# Antibody Fv variants against the phosphocarrier protein HPr

The target was the phosphocarrier protein HPr from Bacillota: MVSKKFVIENEQGLHMRPAGVLAKAVTKFESDVTIVYEDKKINAKSLLNIIGACIKCGSEIELVCEGPDEEAALAHATELIESGLGE

The starting Fv, numbered sequentially along each chain, was: VH: QVQLQESGAGLVKPSETLSLTCGVAGGSASIVIWSWIRQPPGKGLEWIGEIDDGIMTSYNPSLKSRVTISVDTSKSQFSLKLSSVTAADTAVYYCARTEITDNGDFVFHYWGQGTLVTVSS VL: DIQMTQSPSILSASVGDRVTITCRASQSVHRNLAWYQQKPGKAPTLVIYDVSSLESGVPSRFSGTESGTEFTLTISSLQPDDFATYYCQQSFKYPHTFGQGTKLEIK

Computed backbone of the complex, before any changes:
Amino acid sequence: MVSKKFVIENEQGLHMRPAGVLAKAVTKFESDVTIVYEDKKINAKSLLNIIGACIKCGSEIELVCEGPDEEAALAHATELIESGLGE
Amino acid sequence: QVQLQESGAGLVKPSETLSLTCGVAGGSASIVIWSWIRQPPGKGLEWIGEIDDGIMTSYNPSLKSRVTISVDTSKSQFSLKLSSVTAADTAVYYCARTEITDNGDFVFHYWGQGTLVTVSS
Amino acid sequence: DIQMTQSPSILSASVGDRVTITCRASQSVHRNLAWYQQKPGKAPTLVIYDVSSLESGVPSRFSGTESGTEFTLTISSLQPDDFATYYCQQSFKYPHTFGQGTKLEIK
């Protein structure tokens, strides 16, 4: 199990487009990918679950990857989050 | 099945505002974004912008200062306004439905037939 | 902006030929790549999404592949209905951009 914390810098938070970019990025990995936000655990492979969490600009999240390709999943997601998730 | 149809004036004078409406028939259970794309005669496709669920807009930076996309949910319509037009804005204008799958694919599954708008004196 | 560069601009071929059309992205698009077909006077129609997935109703003679930032559309045995203009499109980053098009003509 590996994890990393991020501050979301997207102006409108993890709204539909950046949420979709993140979901697509992690869906291909066999590992479970979970967003931990406040007291919630969110399936990062589900666009609807991410949008429903209402994660806003400036929020701290922790991305938790657990499975056979967990390090690759975290590395790839990190690249995309740090590059702005298409924004 | 989703059906889209563009409507509006086919001739617009320079410096005026191009205004188009897209009528939408049919429904979807998917997450949906409504888009405008244009194609100058004999040339390629240019993404103009999009609106998600009538709330958030994203525009091509090359057009951002002149473009407005809006939704009228009561009429199942969304619209495009492009201000201060020139001859370079002459194009076939398409409305399109952008589908976003739960796993994040963004594709234009359904397009309107397109409408030619000519900017001419 | 991510530039999408198609080659060739015009491709002449005969019915039955195997044809390939190439699209190169100026940076990684993380498999957010689609191919559209457009016939004269008609709107574009989706052929392939996610690099290699066929849209419903598209014949299996169409296929898509990638190598790095280069993407290829292949038609294994060209049919009369396949003569059209083809566009690639990335949806990874705003603005969403299209290639300039490849016109597939009868030889």
């Amino acid at each position: 199990m590996v994890s990393k914390k991020f501050v979301i810098e997207n102006e409108q938070g993890l709204h539909m487009r950046p949420a979709g970019v993140l979901a697509k990025a992690v869906t291909k990995f066999e590992s479970d990918v979970t967003i931990v936000y406040e007291d919630k655990k969110i399936n990062a492979k589900s666009l609807l679950n991410i949008i429903g969490a209402c994660i806003k600009c400036g929020s701290e999240i922790e991305l938790v990857c657990e499975g056979p390709d967990e390090e690759a999943a975290l590395a790839h997601a990190t690249e995309l989050i740090e590059s702005g998730l298409g924004e | 099945q989703v059906q889209l149809q563009e409507s509006g004036a086919g001739l617009v004078k320079p410096s005026e505002t191009l205004s188009l409406t897209c009528g939408v028939a049919g429904g979807s259970a998917s997450i949906v974004i409504w888009s405008w794309i244009r194609q100058p005669p004999g040339k390629g496709l240019e993404w103009i912008g999009e609106i998600d669920d009538g709330i958030m807009t994203s525009y091509n930076p090359s057009l951002k200062s002149r473009v407005t996309i809006s939704v009228d949910t009561s009429k199942s319509q969304f619209s495009l306004k492009l201000s201060s037009v020139t001859a370079a804005d002459t194009a076939v204008y398409y409305c399109a439905r952008t589908e976003i799958t739960d796993n994040g694919d963004f594709v234009f599954h359904y397009w309107g037939q397109g409408t030619l708008v000519t900017v001419s004196s | 902006d991510i530039q999408m560069t198609q080659s060739p601009s015009i491709l002449s071929a005969s019915v039955g030929d195997r044809v390939t059309i190439t699209c190169r992205a100026s940076q990684s698009v993380h498999r957010n790549l689609a191919w559209y077909q457009q016939k004269p006077g008609k709107a574009p129609t989706l052929v392939i999404y996610d690099v290699s997935s066929l849209e419903s109703g598209v014949p299996s003679r169409f296929s898509g592949t990638e190598s790095g930032t280069e993407f290829t559309l292949t038609i294994s045995s060209l049919q009369p209905d396949d003569f059209a203009t083809y566009y690639c499109q990335q949806s990874f980053k705003y603005p969403h951009t299209f290639g300039q098009g490849t016109k597939l003509e009868i030889k």

All structures and outcomes here were computed predictions, and none was tested experimentally.

## 1. Light-chain Lys93→Tyr

In a word, the prediction for light-chain Lys93→Tyr was "worse". This CDR-L3 lysine had rested against Gly86 in a target loop. The mutant could not be placed reliably, so its contacts offered no explanation, and the starting design remained the current lead.

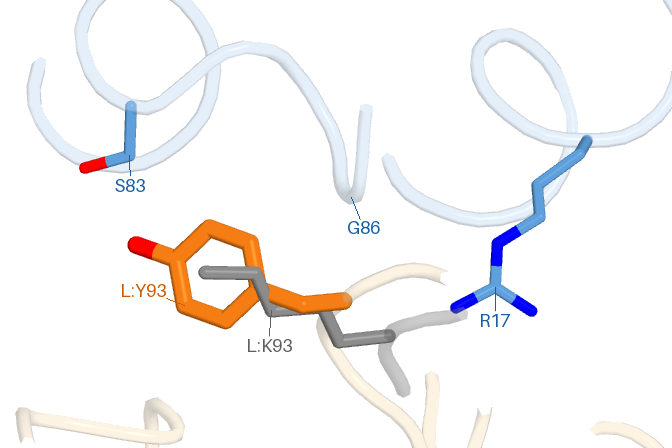
Light-chain Lys93→Tyr, with the old side chain gray, the new one orange, and target Arg17, Ser83 and Gly86 blue. Throughout, dashed lines are the polar contacts of just the one model drawn; the text follows the consensus of the predictions, so the two can differ.

## 2. Heavy-chain Met56→Ile

With heavy-chain Met56→Ile, predicted binding went up. Both side chains lay against target Gln12 and His15, but in the mutant a CDR-H2 neighbour, heavy-chain Asp52, gained a hydrogen bond to His15. The stiffer, branched isoleucine may have steadied this corner of the interface. This mutant became the current lead.

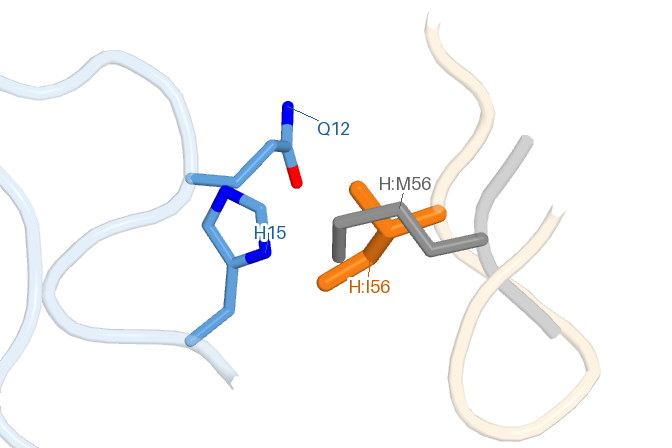
Heavy-chain Met56→Ile beside target Gln12 and His15.

## 3. Light-chain Lys93→Ser

Light-chain Lys93→Ser made the Fv a far worse binder in the prediction. Lysine had touched target Gly86, while the mutant gave no dependable binding geometry to inspect. Since both a large aromatic and a small polar residue had fallen short, lysine's charge or flexible reach probably mattered, and it stayed.

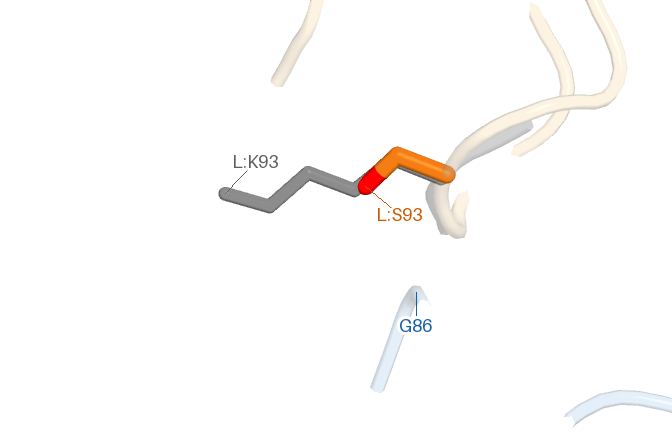
Light-chain Lys93→Ser laid onto the earlier design's pose, with target Gly86.

## 4. Light-chain Val51→Ala

The computed result suggested that light-chain Val51→Ala would leave binding essentially untouched. Neither residue at this CDR-L2 position kept up any contact with HPr, which plausibly explained the indifference. Valine was retained.

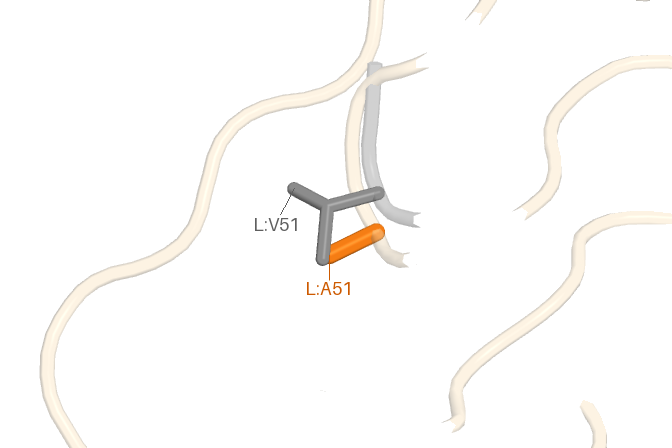
Light-chain Val51→Ala, with no target residue near enough to draw.

## 5. Heavy-chain Asp52→Asn

Heavy-chain Asp52→Asn seemed to hurt predicted binding badly. The aspartate had hydrogen-bonded to target His15 and leaned on Met16, whereas the mutant's placement was too uncertain to interpret. Asparagine has nearly the same shape, so the likely loss was the charge or one hydrogen-bond-accepting oxygen. The swap was dropped.

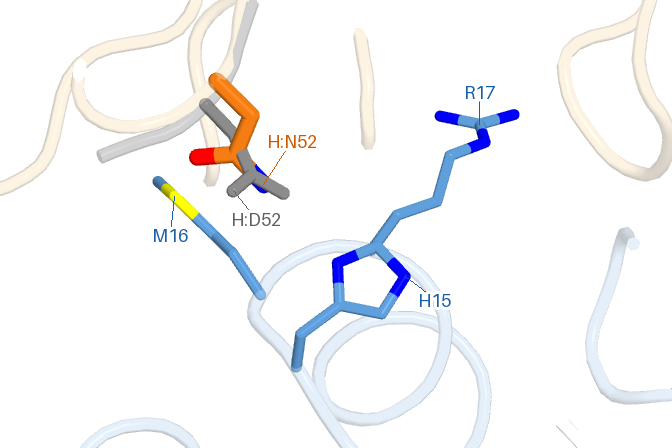
Heavy-chain Asp52→Asn with target His15, Met16 and Arg17.

## 6. Heavy-chain Ile33→Asp

The one-word summary of modelled binding for heavy-chain Ile33→Asp was "worse". In the current lead, this CDR-H1 isoleucine sat against target Met16 and Arg17, but aspartate held on to neither. The salt bridge from heavy-chain Glu50 to target Arg17 also vanished, as did the contact of light-chain Phe92 with target Val21. Despite the nearby arginine, this spot apparently suited a hydrophobic side chain more than another acid, so Ile33 stayed.

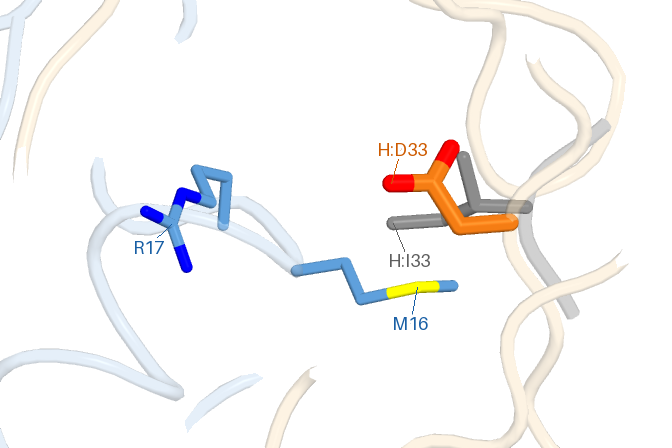
Heavy-chain Ile33→Asp next to target Met16 and Arg17.

## 7. Heavy-chain Phe106→Val

After heavy-chain Phe106→Val, expected binding more or less stayed put. The CDR-H3 ring had covered target Arg17 and Gly20. Valine only grazed Arg17, and heavy-chain Ile100 lost touch with target Met16. Those contacts appeared dispensable, but the swap brought no gain and was not kept.

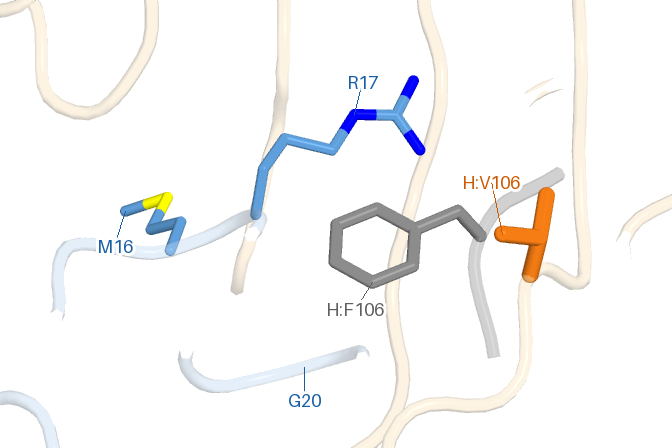
Heavy-chain Phe106→Val with target Met16, Arg17 and Gly20.

## 8. Heavy-chain Glu50→Asp

Heavy-chain Glu50→Asp made the modelled Fv bind less well. The CDR-H2 glutamate had formed a salt bridge with target Arg17, while aspartate made no lasting contact. Heavy-chain Ile33 and light-chain His96 also came away from that arginine. Being one methylene shorter, aspartate probably could not reach Arg17 and hold it against those neighbours. The current lead kept Glu50.

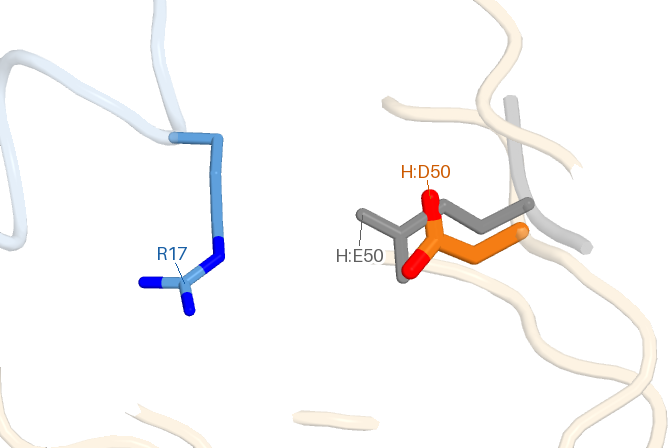
Heavy-chain Glu50→Asp and target Arg17.

## 9. Heavy-chain Asn103→Asp

Binding would probably be unaffected by heavy-chain Asn103→Asp, according to the prediction. Both CDR-H3 residues touched target Thr27 and made a main-chain hydrogen bond to the backbone of target Lys24. Such a bond needs no particular side chain, which may be why the added charge was tolerated. Asparagine remained.

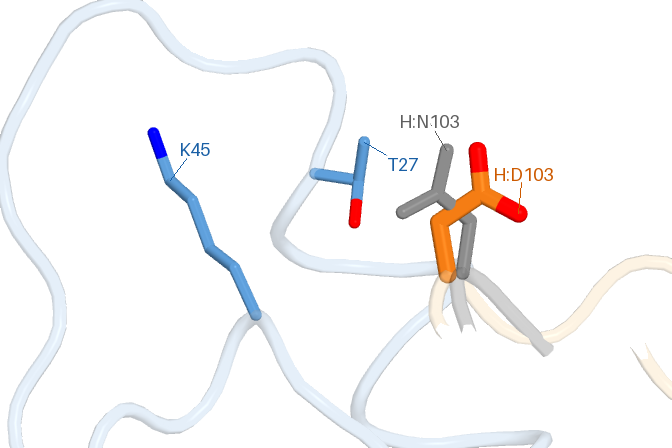
Heavy-chain Asn103→Asp with target Thr27 and Lys45.

## 10. Heavy-chain Phe106→Leu

Heavy-chain Phe106→Leu seemed not to matter for computed binding. Like valine, leucine merely brushed target Arg17, where phenylalanine had lain across Arg17 and Gly20. Together the two mutants suggested that an aromatic ring was optional here. The current lead was unchanged.

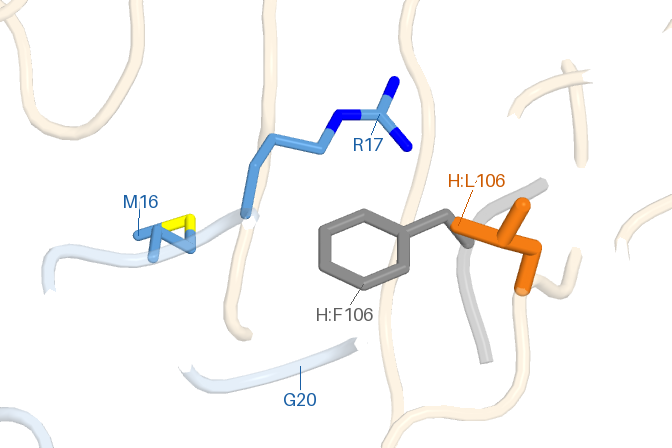
Heavy-chain Phe106→Leu near target Met16, Arg17 and Gly20.

## 11. Light-chain His96→Phe

For light-chain His96→Phe, the predicted verdict was "better". Both CDR-L3 rings rested on target Arg17, and the mutant added a backbone hydrogen bond from light-chain Arg31 to target Lys24. Phenylalanine's larger, nonpolar face may have been a better cation–π partner for the arginine. The swap joined Ile56 of the heavy chain in the current lead.

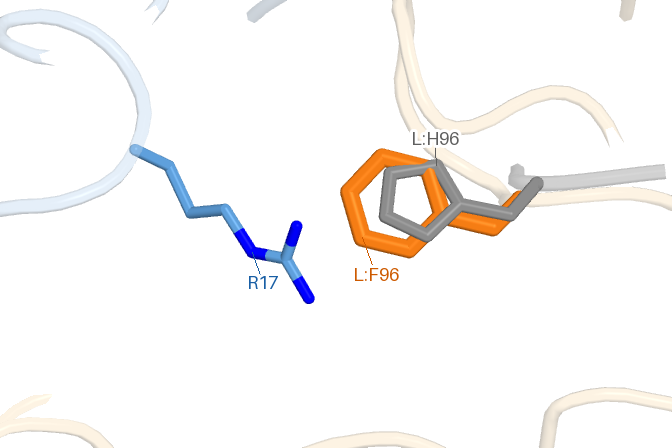
Light-chain His96→Phe beside target Arg17.

## 12. Heavy-chain Asp105→Glu

With heavy-chain Asp105→Glu, modelled binding held about level. The CDR-H3 aspartate's salt bridge to target Lys24 disappeared, and glutamate found no stable partner on HPr. Light-chain Arg31 also lost its hydrogen bond to that lysine, and light-chain Asn32 its packing against it. The contacts did not explain why this cost so little. Asp105 was retained.

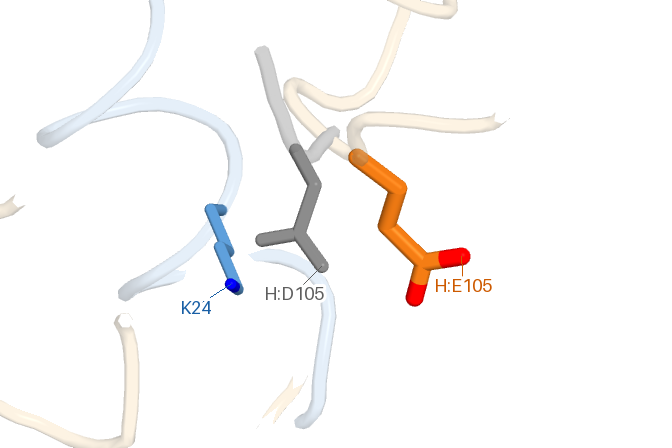
Heavy-chain Asp105→Glu and target Lys24.

## 13. Light-chain His30→Tyr

Light-chain His30→Tyr made the Fv a better predicted binder. The CDR-L1 histidine had reached only target Leu80. Tyrosine kept that contact, extended along the helix to target His76 and Glu79, and hydrogen-bonded to Glu79. A longer aromatic with a hydroxyl tip seemed well matched to this partly greasy, partly polar surface. The swap was carried forward.

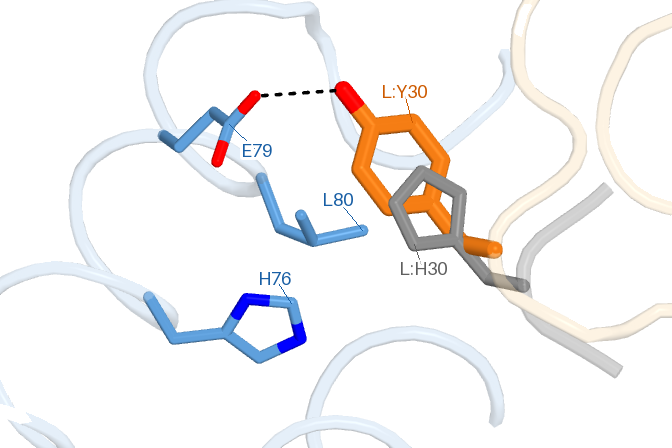
Light-chain His30→Tyr with target His76, Glu79 and Leu80.

## 14. Light-chain Phe92→Leu

The prediction indicated that light-chain Phe92→Leu would compromise binding. The CDR-L3 phenylalanine had spanned target Val21 and Leu80, but leucine reached only Val21. A new contact between heavy-chain Phe106 and target Met16 evidently did not compensate. Bridging the two helical residues probably required the ring's length, and Phe92 stayed.

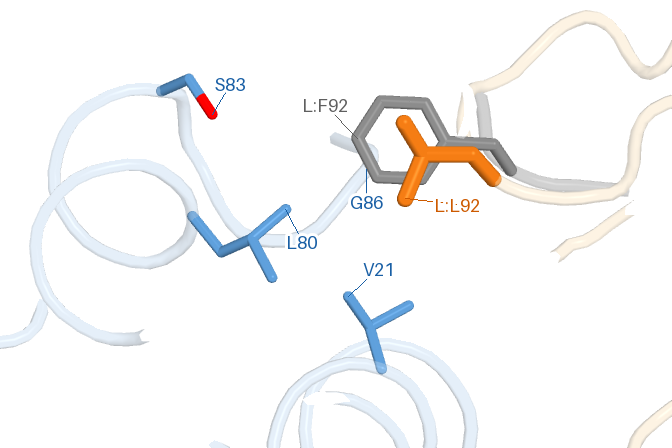
Light-chain Phe92→Leu among target Val21, Leu80, Ser83 and Gly86.

## 15. Light-chain Tyr94→His

Light-chain Tyr94→His appeared to hurt computed binding. The main-chain hydrogen bond from this CDR-L3 position to target Gly86 survived, but tyrosine's contacts with target Arg17 and Glu87 did not. The smaller ring presumably covered too little of the target, and the swap was set aside.

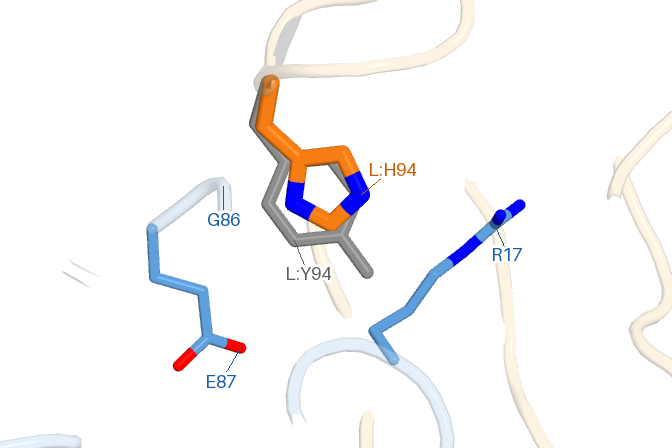
Light-chain Tyr94→His with target Arg17, Gly86 and Glu87.

## 16. Heavy-chain Gly104→Leu

Summed up briefly, the prediction for heavy-chain Gly104→Leu was "far better". The CDR-H3 glycine had only skimmed target Gly20, Ala23 and Lys24, whereas leucine settled onto Ala23, Lys24 and Thr27. Heavy-chain Asn103 gained a backbone hydrogen bond to target Lys24, and heavy-chain Phe106 reached target Met16.

In exchange, heavy-chain Asp102 lost its hydrogen bond and packing with target Ser46, along with its main-chain bond to target Leu47. Covering a nearly bare stretch of helix probably outweighed those losses. This mutant became the current lead.

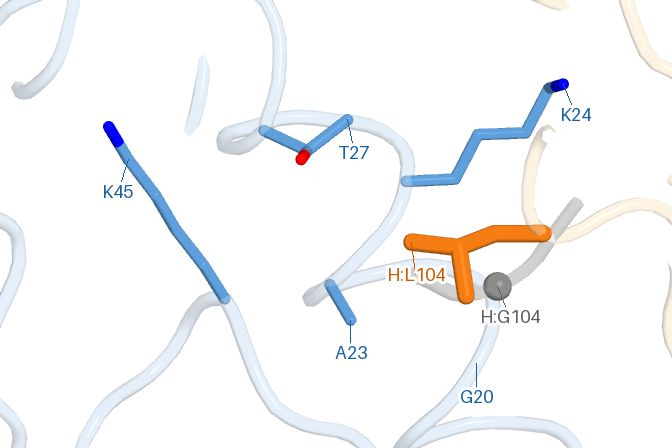
Heavy-chain Gly104→Leu with target Gly20, Ala23, Lys24, Thr27 and Lys45.

## What the predictions favored against HPr

The best design overall combined heavy-chain Met56→Ile and Gly104→Leu with light-chain His30→Tyr and His96→Phe, and was predicted to bind far better than the start.

Its sequence was: VH: QVQLQESGAGLVKPSETLSLTCGVAGGSASIVIWSWIRQPPGKGLEWIGEIDDGIITSYNPSLKSRVTISVDTSKSQFSLKLSSVTAADTAVYYCARTEITDNLDFVFHYWGQGTLVTVSS VL: DIQMTQSPSILSASVGDRVTITCRASQSVYRNLAWYQQKPGKAPTLVIYDVSSLESGVPSRFSGTESGTEFTLTISSLQPDDFATYYCQQSFKYPFTFGQGTKLEIK

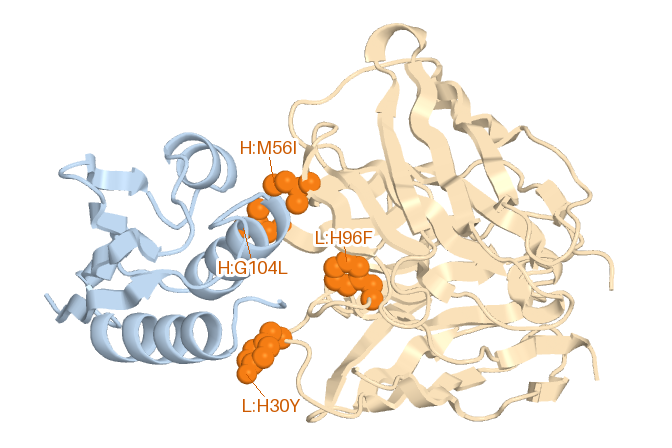
The whole final complex, with HPr pale blue, the Fv pale orange, and side chains that differ from the start as orange spheres.

Around target His15, Met16 and Arg17, the predictions favored precisely placed acids among hydrophobic side chains: heavy-chain Glu50 and Asp52, heavy-chain Ile33 and Ile56, and light-chain Phe96. On the target's helices they favored side chains big enough to span several residues, with heavy-chain Leu104 over Ala23, Lys24 and Thr27, light-chain Phe92 across Val21 and Leu80, and light-chain Tyr30 along His76, Glu79 and Leu80. At the target's C-terminal Gly86 and Glu87, they preferred light-chain Lys93 and Tyr94.

The swaps to avoid, by these predictions, were shortening heavy-chain Glu50, neutralizing heavy-chain Asp52, putting an acid at heavy-chain position 33, replacing light-chain Lys93, and shrinking the aromatics on either side of it. Heavy-chain positions 103, 105 and 106 and light-chain position 51 tolerated the modest swaps tried, with no predicted benefit.